# Designing a minibinder against a Bosea DUF982 protein

The target was a DUF982 domain-containing protein from Bosea.

Target sequence: MNTEHFERPVVILVGLGHPAAISSVMEAYMFLVDWPPSKRDPAHHFAIKACLAAMRGDVEAETVRGIFVTLAEKYDILAPDAVAFTAPYKEGPQGRA

Starting binder sequence: SDDAEDALVKKLLAKMKALRRILKGAPPDVVDMIFGYIVKLFDSFVESGDEESAEKVLKKIERLLKRVQNNSNLDEDTVKKIIESV

Modelled complex:
């Protein structure tokens, strides 16, 4: 049972721009702990506390997801619809006439 | 300080839990916008150096809760208007 999973992953850009899917509170937490200490700000602090609260069962995973998306946007690492472009079976155009 | 920030974070998380119940069935993108606003308020509170008191932040959140609860049709445009109104 994994109550920490997001309903939708958050796709971020890591390293040299490679997409990585963050699909759970634990994965979000691990990303935040790896963030450079010199670049941590109040939004980072808030996100860490939200992850810890979710691990205790005090907050739902979707709450953490919303907070994490905001952080990723602030840090300019949120991938544009990268999941849609990297889907295994490509969502081609509908048979447009 | 860390203590004041932690106290506000706990209160904001409690308000977000209440919002999750109110927003049951709302589109995920709408939920993300509302929670993102709350994170922005916290960020501004800390970066302003206490010029924006924790009470003012919590009052904005209470107004947000009321407006969200009073709207039956939450889309992106409606949420933007609510956020600007609080």
């Amino acid at each position: 049972m994994n109550t920490e999973h997001f309903e939708r992953p958050v796709v971020i850009l890591v390293g040299l721009g490679h997409p990585a899917a963050i699909s759970s509170v634990m994965e979000a937490y691990m990303f935040l702990v790896d963030w450079p200490p010199s670049k941590r700000d109040p939004a980072h602090h808030f996100a860490i506390k939200a992850c810890l609260a979710a691990m205790r069962g005090d907050v739902e995973a979707e709450t953490v997801r919303g907070i994490f998306v905001t952080l990723a946007e602030k840090y300019d690492i949120l991938a544009p619809d990268a999941v849609a472009f990297t889907a295994p079976y490509k969502e081609g155009p509908q048979g447009r006439a | 300080s860390d203590d004041a920030e932690d106290a506000l974070v706990k209160k904001l998380l409690a308000k977000m839990k209440a919002l999750r119940r109110i927003l049951k069935g709302a589109p995920p993108d709408v939920v993300d916008m509302i929670f993102g606003y709350i994170v922005k308020l916290f960020d501004s509170f800390v970066e302003s150096g206490d010029e924006e008191s924790a009470e003012k932040v919590l009052k904005k959140i209470e107004r947000l809760l009321k407006r969200v609860q009073n709207n039956s049709n939450l889309d992106e445009d409606t949420v933007k208007k609510i956020i600007e109104s609080v």

All structures and binding outcomes described here were computed, not measured.

## Trial 1

The first changes were E5→T/D6→E/I61→A. In binder helix 1, E5 grazed target H45, while D6 hydrogen-bonded to it and formed a salt bridge with target K49. I61, in helix 3, made no lasting target contact.

Predicted affinity fell far below that of the starting design. The variant could not be placed reliably on the target. A longer side chain at position 6 may have upset its polar contacts, or alanine may have loosened the binder's own packing.

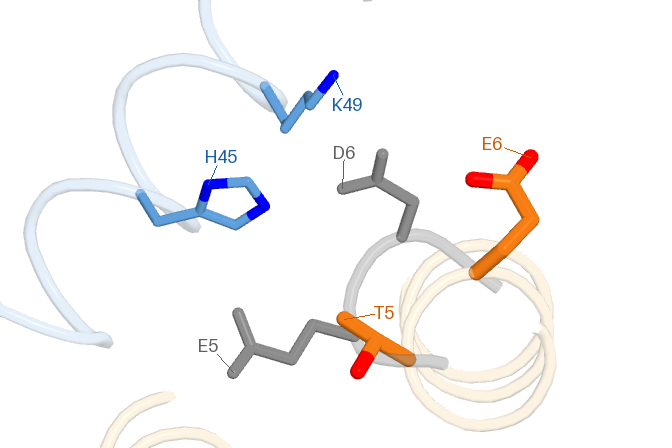
D6→E and E5→T are overlaid on the earlier pose near target H45 and K49, with old side chains gray, new ones orange and target residues blue. These views use one predicted model apiece and draw its polar contacts as dashes; some don't hold up in repeat predictions, and the text doesn't count them.

## Trial 2

E5→M/D43→N/E47→Q removed three negative charges from the binder. E5 brushed target H45, and D43 and E47 in helix 2 both paired with target K74, although D43 also lay near the like-charged target D41.

For binding, the combination was predicted to be detrimental. No clear binding arrangement emerged. Losing both salt bridges may have outweighed any relief of repulsion, but the changes were not separated.

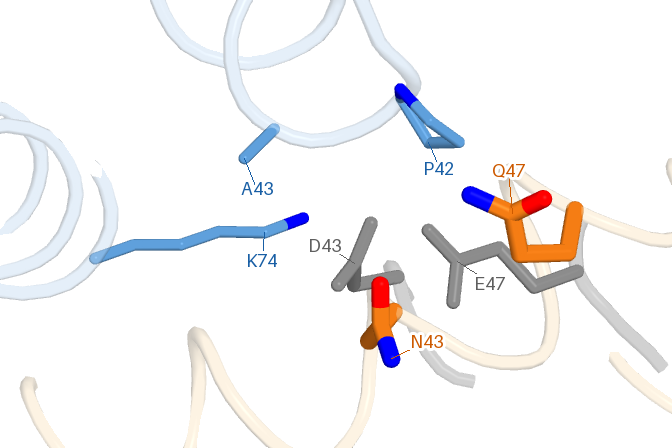
D43→N and E47→Q are overlaid on the earlier pose beside target P42, A43 and K74.

## Trial 3

M16→V altered a helix 1 residue that rested against target F46, T63 and I67.

Modelled binding was far worse than that of the best design so far. The binder's placement became uncertain. Short, branched valine probably could not match methionine's reach into this largely nonpolar patch.

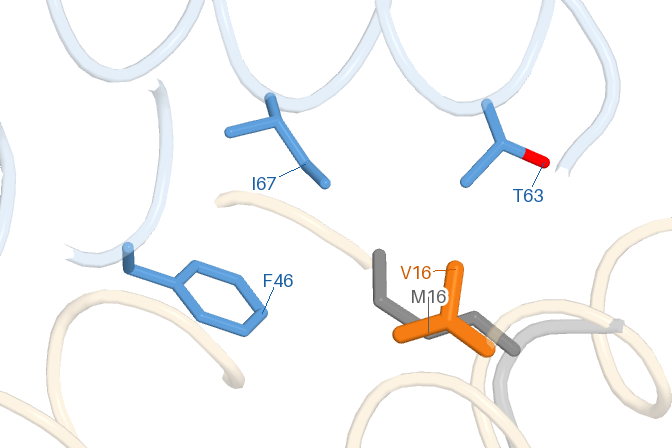
M16→V is shown with target F46, T63 and I67.

## Trial 4

R20→N replaced a helix 1 arginine that formed a salt bridge with target E60 and lay against target E62.

The variant was predicted to engage the target less strongly than the best design so far. It gave no dependable complex. Asparagine lacks arginine's charge and reach, and perhaps offered this acidic patch no compensating contact.

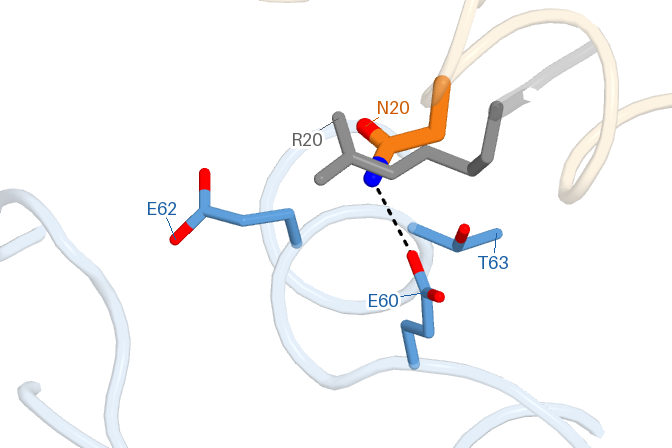
R20→N is shown with target E60, E62 and T63.

## Trial 5

L12→M exchanged a helix 1 leucine that touched target F46.

In computed binding, this was neither a gain nor a loss, and L12 was kept. M12 met the same aromatic ring, suggesting that either nonpolar side chain could cover it.

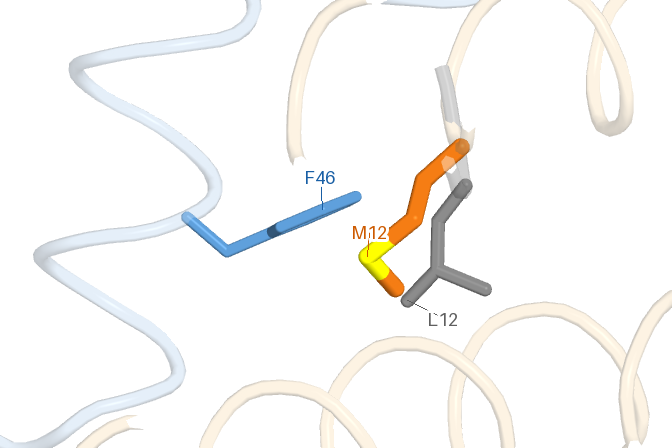
L12→M is shown beside target F46.

## Trial 6

R20→S/F35→L/V39→I involved the arginine paired with target E60 and two helix 2 residues. F35 lay against target T63 and G66, and V39 against target A43, F46, I67 and T70.

The prediction pointed to a loss in affinity. S20 touched target E60 without a salt bridge and hydrogen-bonded to target T63. L35 kept its partners, I39 lost target A43, and binder L13 shifted from target V59 to K49. Either the missing charge or the altered packing could have been responsible.

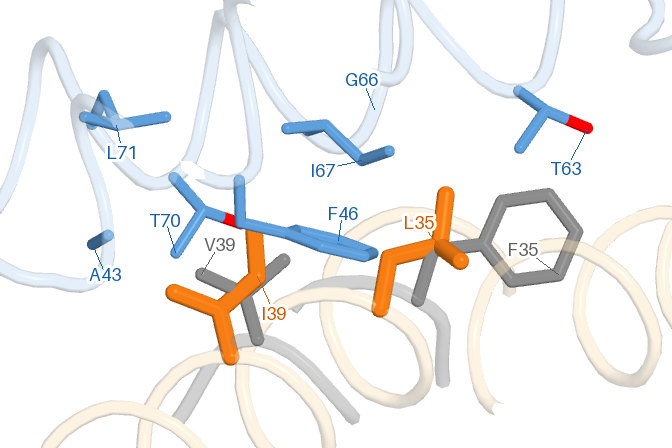
V39→I and F35→L are shown among target residues including A43, F46, T63, G66, I67 and T70.

## Trial 7

Next came E5→D/R20→I/I38→P. R20 paired with target E60, whereas E5 and the helix 2 residue I38 only skimmed target H45 and F46, respectively.

Predicted affinity declined steeply from the best design so far. The complex was too uncertain to assign contacts. Proline interrupts helical hydrogen bonding and may have distorted helix 2, though the other changes could also have contributed.

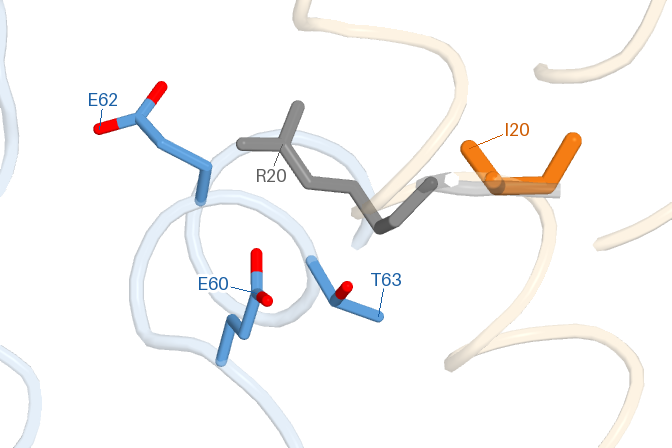
R20→I is overlaid on the earlier pose near target E60, E62 and T63.

## Trial 8

M16→H replaced the methionine lying against target F46, T63 and I67.

As far as binding went, the change was computed to be harmful. No trustworthy placement was found. Histidine is more polar and less flexible, so this result and the valine result suggested a need for a long, adaptable, nonpolar side chain.

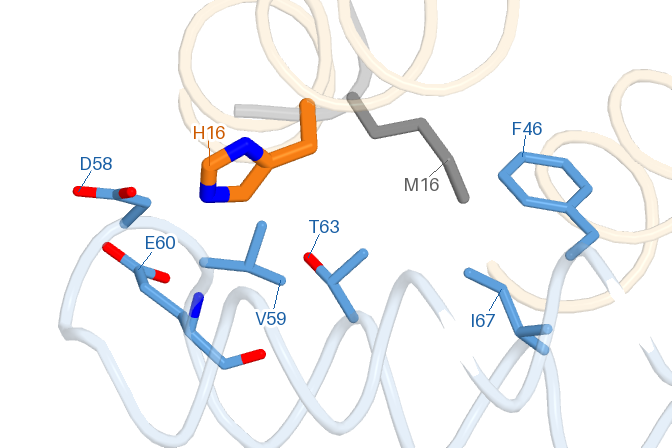
M16→H is shown with target F46, D58, V59, E60, T63 and I67.

## Trial 9

R20→T/P28→Q/F42→L changed the partner of target E60 and two helix 2 residues. P28 grazed target R8, and F42 nestled against target P42, H45 and F46.

Predicted binding was on par with the starting design, which remained the best so far. T20 touched target E62 and T63 and hydrogen-bonded to the latter, while L42 retained only target F46. Among other shifts, binder K17 gained a hydrogen bond to the backbone of target D58. New contacts may have offset those lost, so R20 was apparently replaceable in this setting.

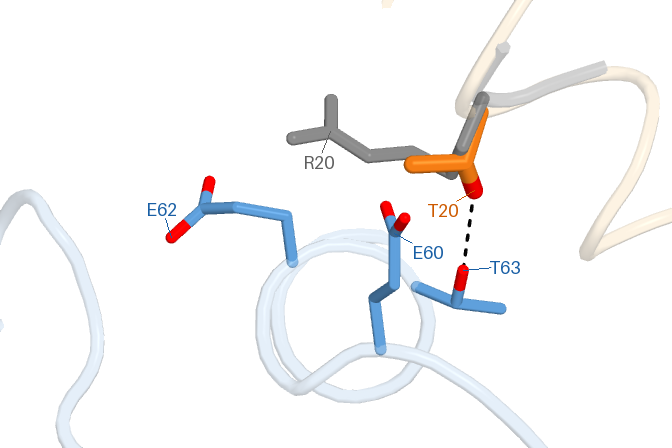
R20→T is shown near target E60, E62 and T63, with the old binder overlaid on the new pose.

## Trial 10

The changes were V9→L/P28→S/V46→W. V9 in helix 1 contacted target F46 and K49, P28 brushed target R8, and V46 in helix 2 met target P42.

The variant was expected to engage the target far less strongly than the best design so far. Its position on the target was unresolved. Bulky tryptophan or differently branched leucine may have crowded the interface, but neither was tested alone.

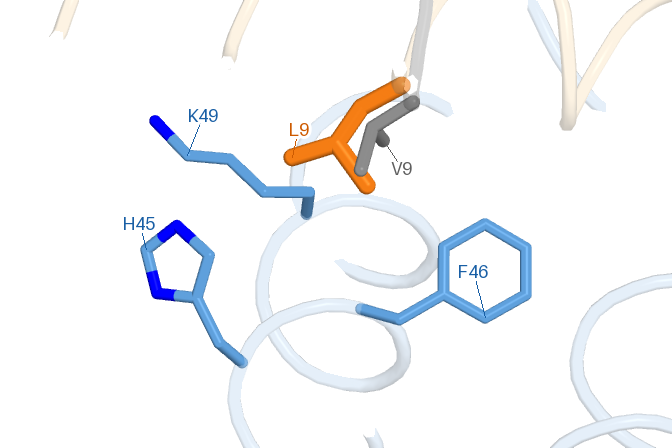
V9→L is shown with target H45, F46 and K49.

## Trial 11

F42→T replaced the binder ring that contacted target P42, H45 and F46.

In predicted binding, this was a large step backward. No reliable complex resulted. Because leucine had been tolerated in trial 9, the likely problem was too little nonpolar bulk, more than the absence of an aromatic ring.

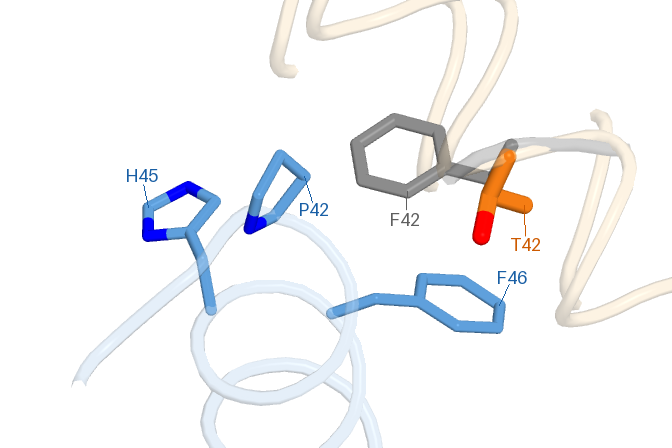
F42→T is shown with target P42, H45 and F46.

## Trial 12

K17→G removed a helix 1 side chain that only lightly touched target D58.

The prediction indicated a large gain in affinity, and the variant became the best design so far. G17 merely grazed target T63, but binder R21 gained a salt bridge with target E60, and binder F35 reached target I67. Removing lysine may have let the helices settle more favorably against the target.

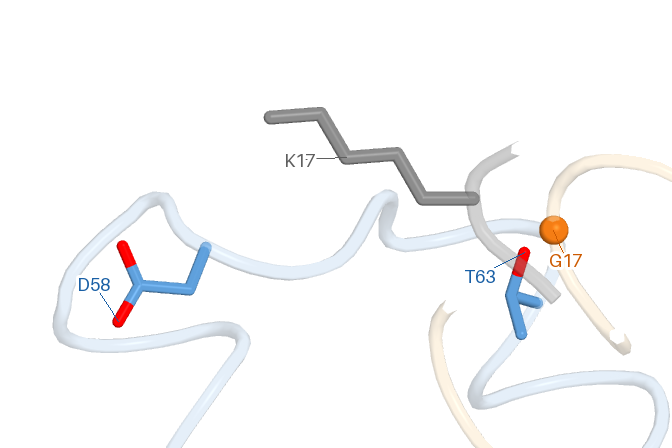
K17→G is shown with target D58 and T63.

## Trial 13

E47→G was made on the G17 design, in which E47 rested on target P42 and no longer paired with target K74.

Predicted affinity showed no real departure from the best design so far, and E47 stayed. G47 made no persistent contact, while binder R20 gained a hydrogen bond to target T63. The glutamate apparently contributed little in this arrangement.

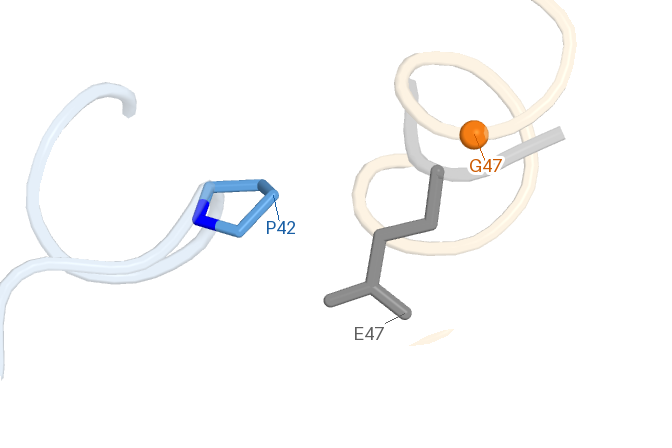
E47→G is shown beside target P42.

## Trial 14

R20→T/F42→V/E47→Y followed. R20 contacted target E60 and E62, F42 lay against target P42 and F46, and E47 also touched target P42.

For binding, the set was predicted to be strongly detrimental. T20 again hydrogen-bonded to target T63, V42 kept only target F46, and Y47 found no stable partner. Binder K24 gained a salt bridge with target E7, but binder L13 lost target V59, and binder V39 lost target A43 and F46. Earlier trials made the small residue at position 42 the likeliest cause, without proving it.

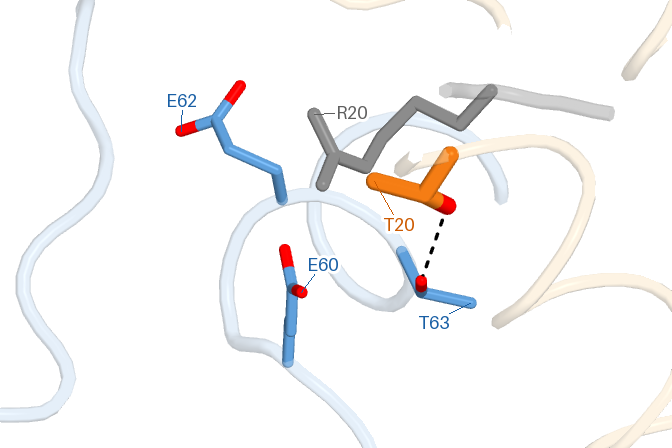
R20→T is shown with target E60, E62 and T63.

## Trial 15

G17→Q added a side chain where glycine had skimmed target T63.

Modelled binding was about level with the best design so far, so G17 was retained. Q17 touched target V59, E60 and T63, hydrogen-bonding to T63 and the E60 backbone, while binder L13 lost target V59. Since glutamine served about as well as glycine, the earlier gain probably came from removing lysine and did not require a tiny residue.

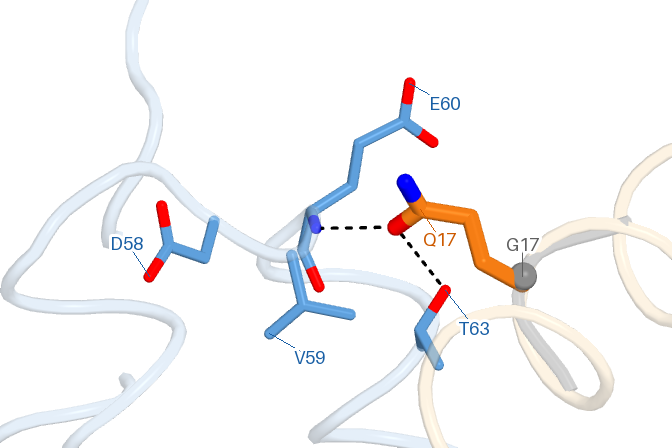
G17→Q is shown with target D58, V59, E60 and T63.

## Trial 16

V9→I/P28→D/D32→S was applied to the G17 design. There, V9 contacted target F46 and K49, P28 had no consistent partner, and D32 in helix 2 sat near the like-charged target E73.

In predicted binding, this was an improvement, and all three changes were kept. I9 preserved valine's contacts, D28 formed salt bridges with target R8 and R65, and S32 hydrogen-bonded to target E73. Binder R20 moved its salt bridge from target E60 to E62, and binder V39 lost target F46. Relocating a negative charge plausibly replaced repulsion with attraction, although no single change could be credited.

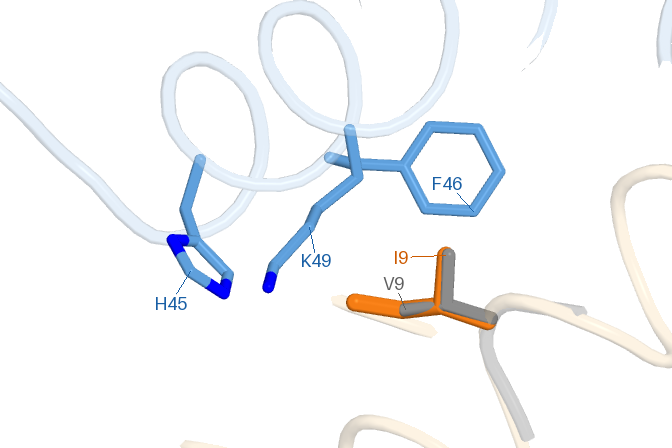
V9→I is shown with target H45, F46 and K49.

## The resulting design and what the target favors

The best design overall carried V9→I/K17→G/P28→D/D32→S. It had a confidently modelled interface and was predicted to bind far better than the starting design.

Final binder sequence: SDDAEDALIKKLLAKMGALRRILKGAPDDVVSMIFGYIVKLFDSFVESGDEESAEKVLKKIERLLKRVQNNSNLDEDTVKKIIESV

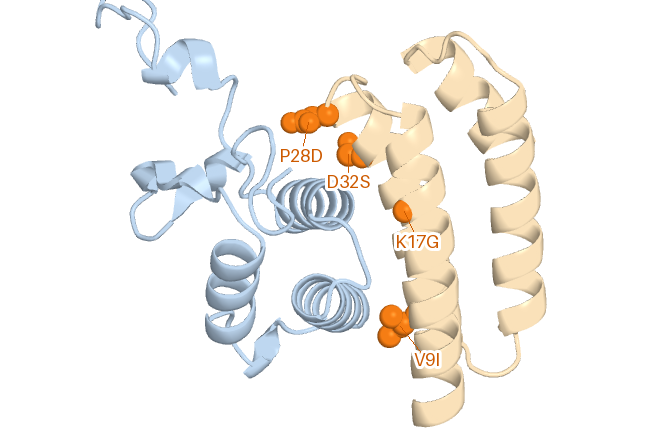
The final complex is shown with the target pale blue, the binder pale orange and side chains that differ from the start as orange spheres.

The predictions favored a nonpolar face around target F46, built from binder I9, L12, L13, M16 and F42 and extended by F35, V39 and V46. Position 16 did best with methionine, position 12 accepted leucine or methionine, and position 42 appeared to need a large nonpolar residue. At position 17, glycine or glutamine was preferred to lysine.

Around that face, the predictions favored complementary polar groups: binder R20 and R21 opposite target E62 and E60, and binder D6, D28 and D43 opposite target K49, the R8 and R65 pair, and K74, respectively. Neutral S32 suited the neighborhood of target E73.

They argued against valine or histidine at binder position 16, asparagine at 20 and small side chains at 42. Less certainly, because the changes came in groups, they also disfavored proline at 38, tryptophan at 46 and neutralizing positions 43 and 47 together.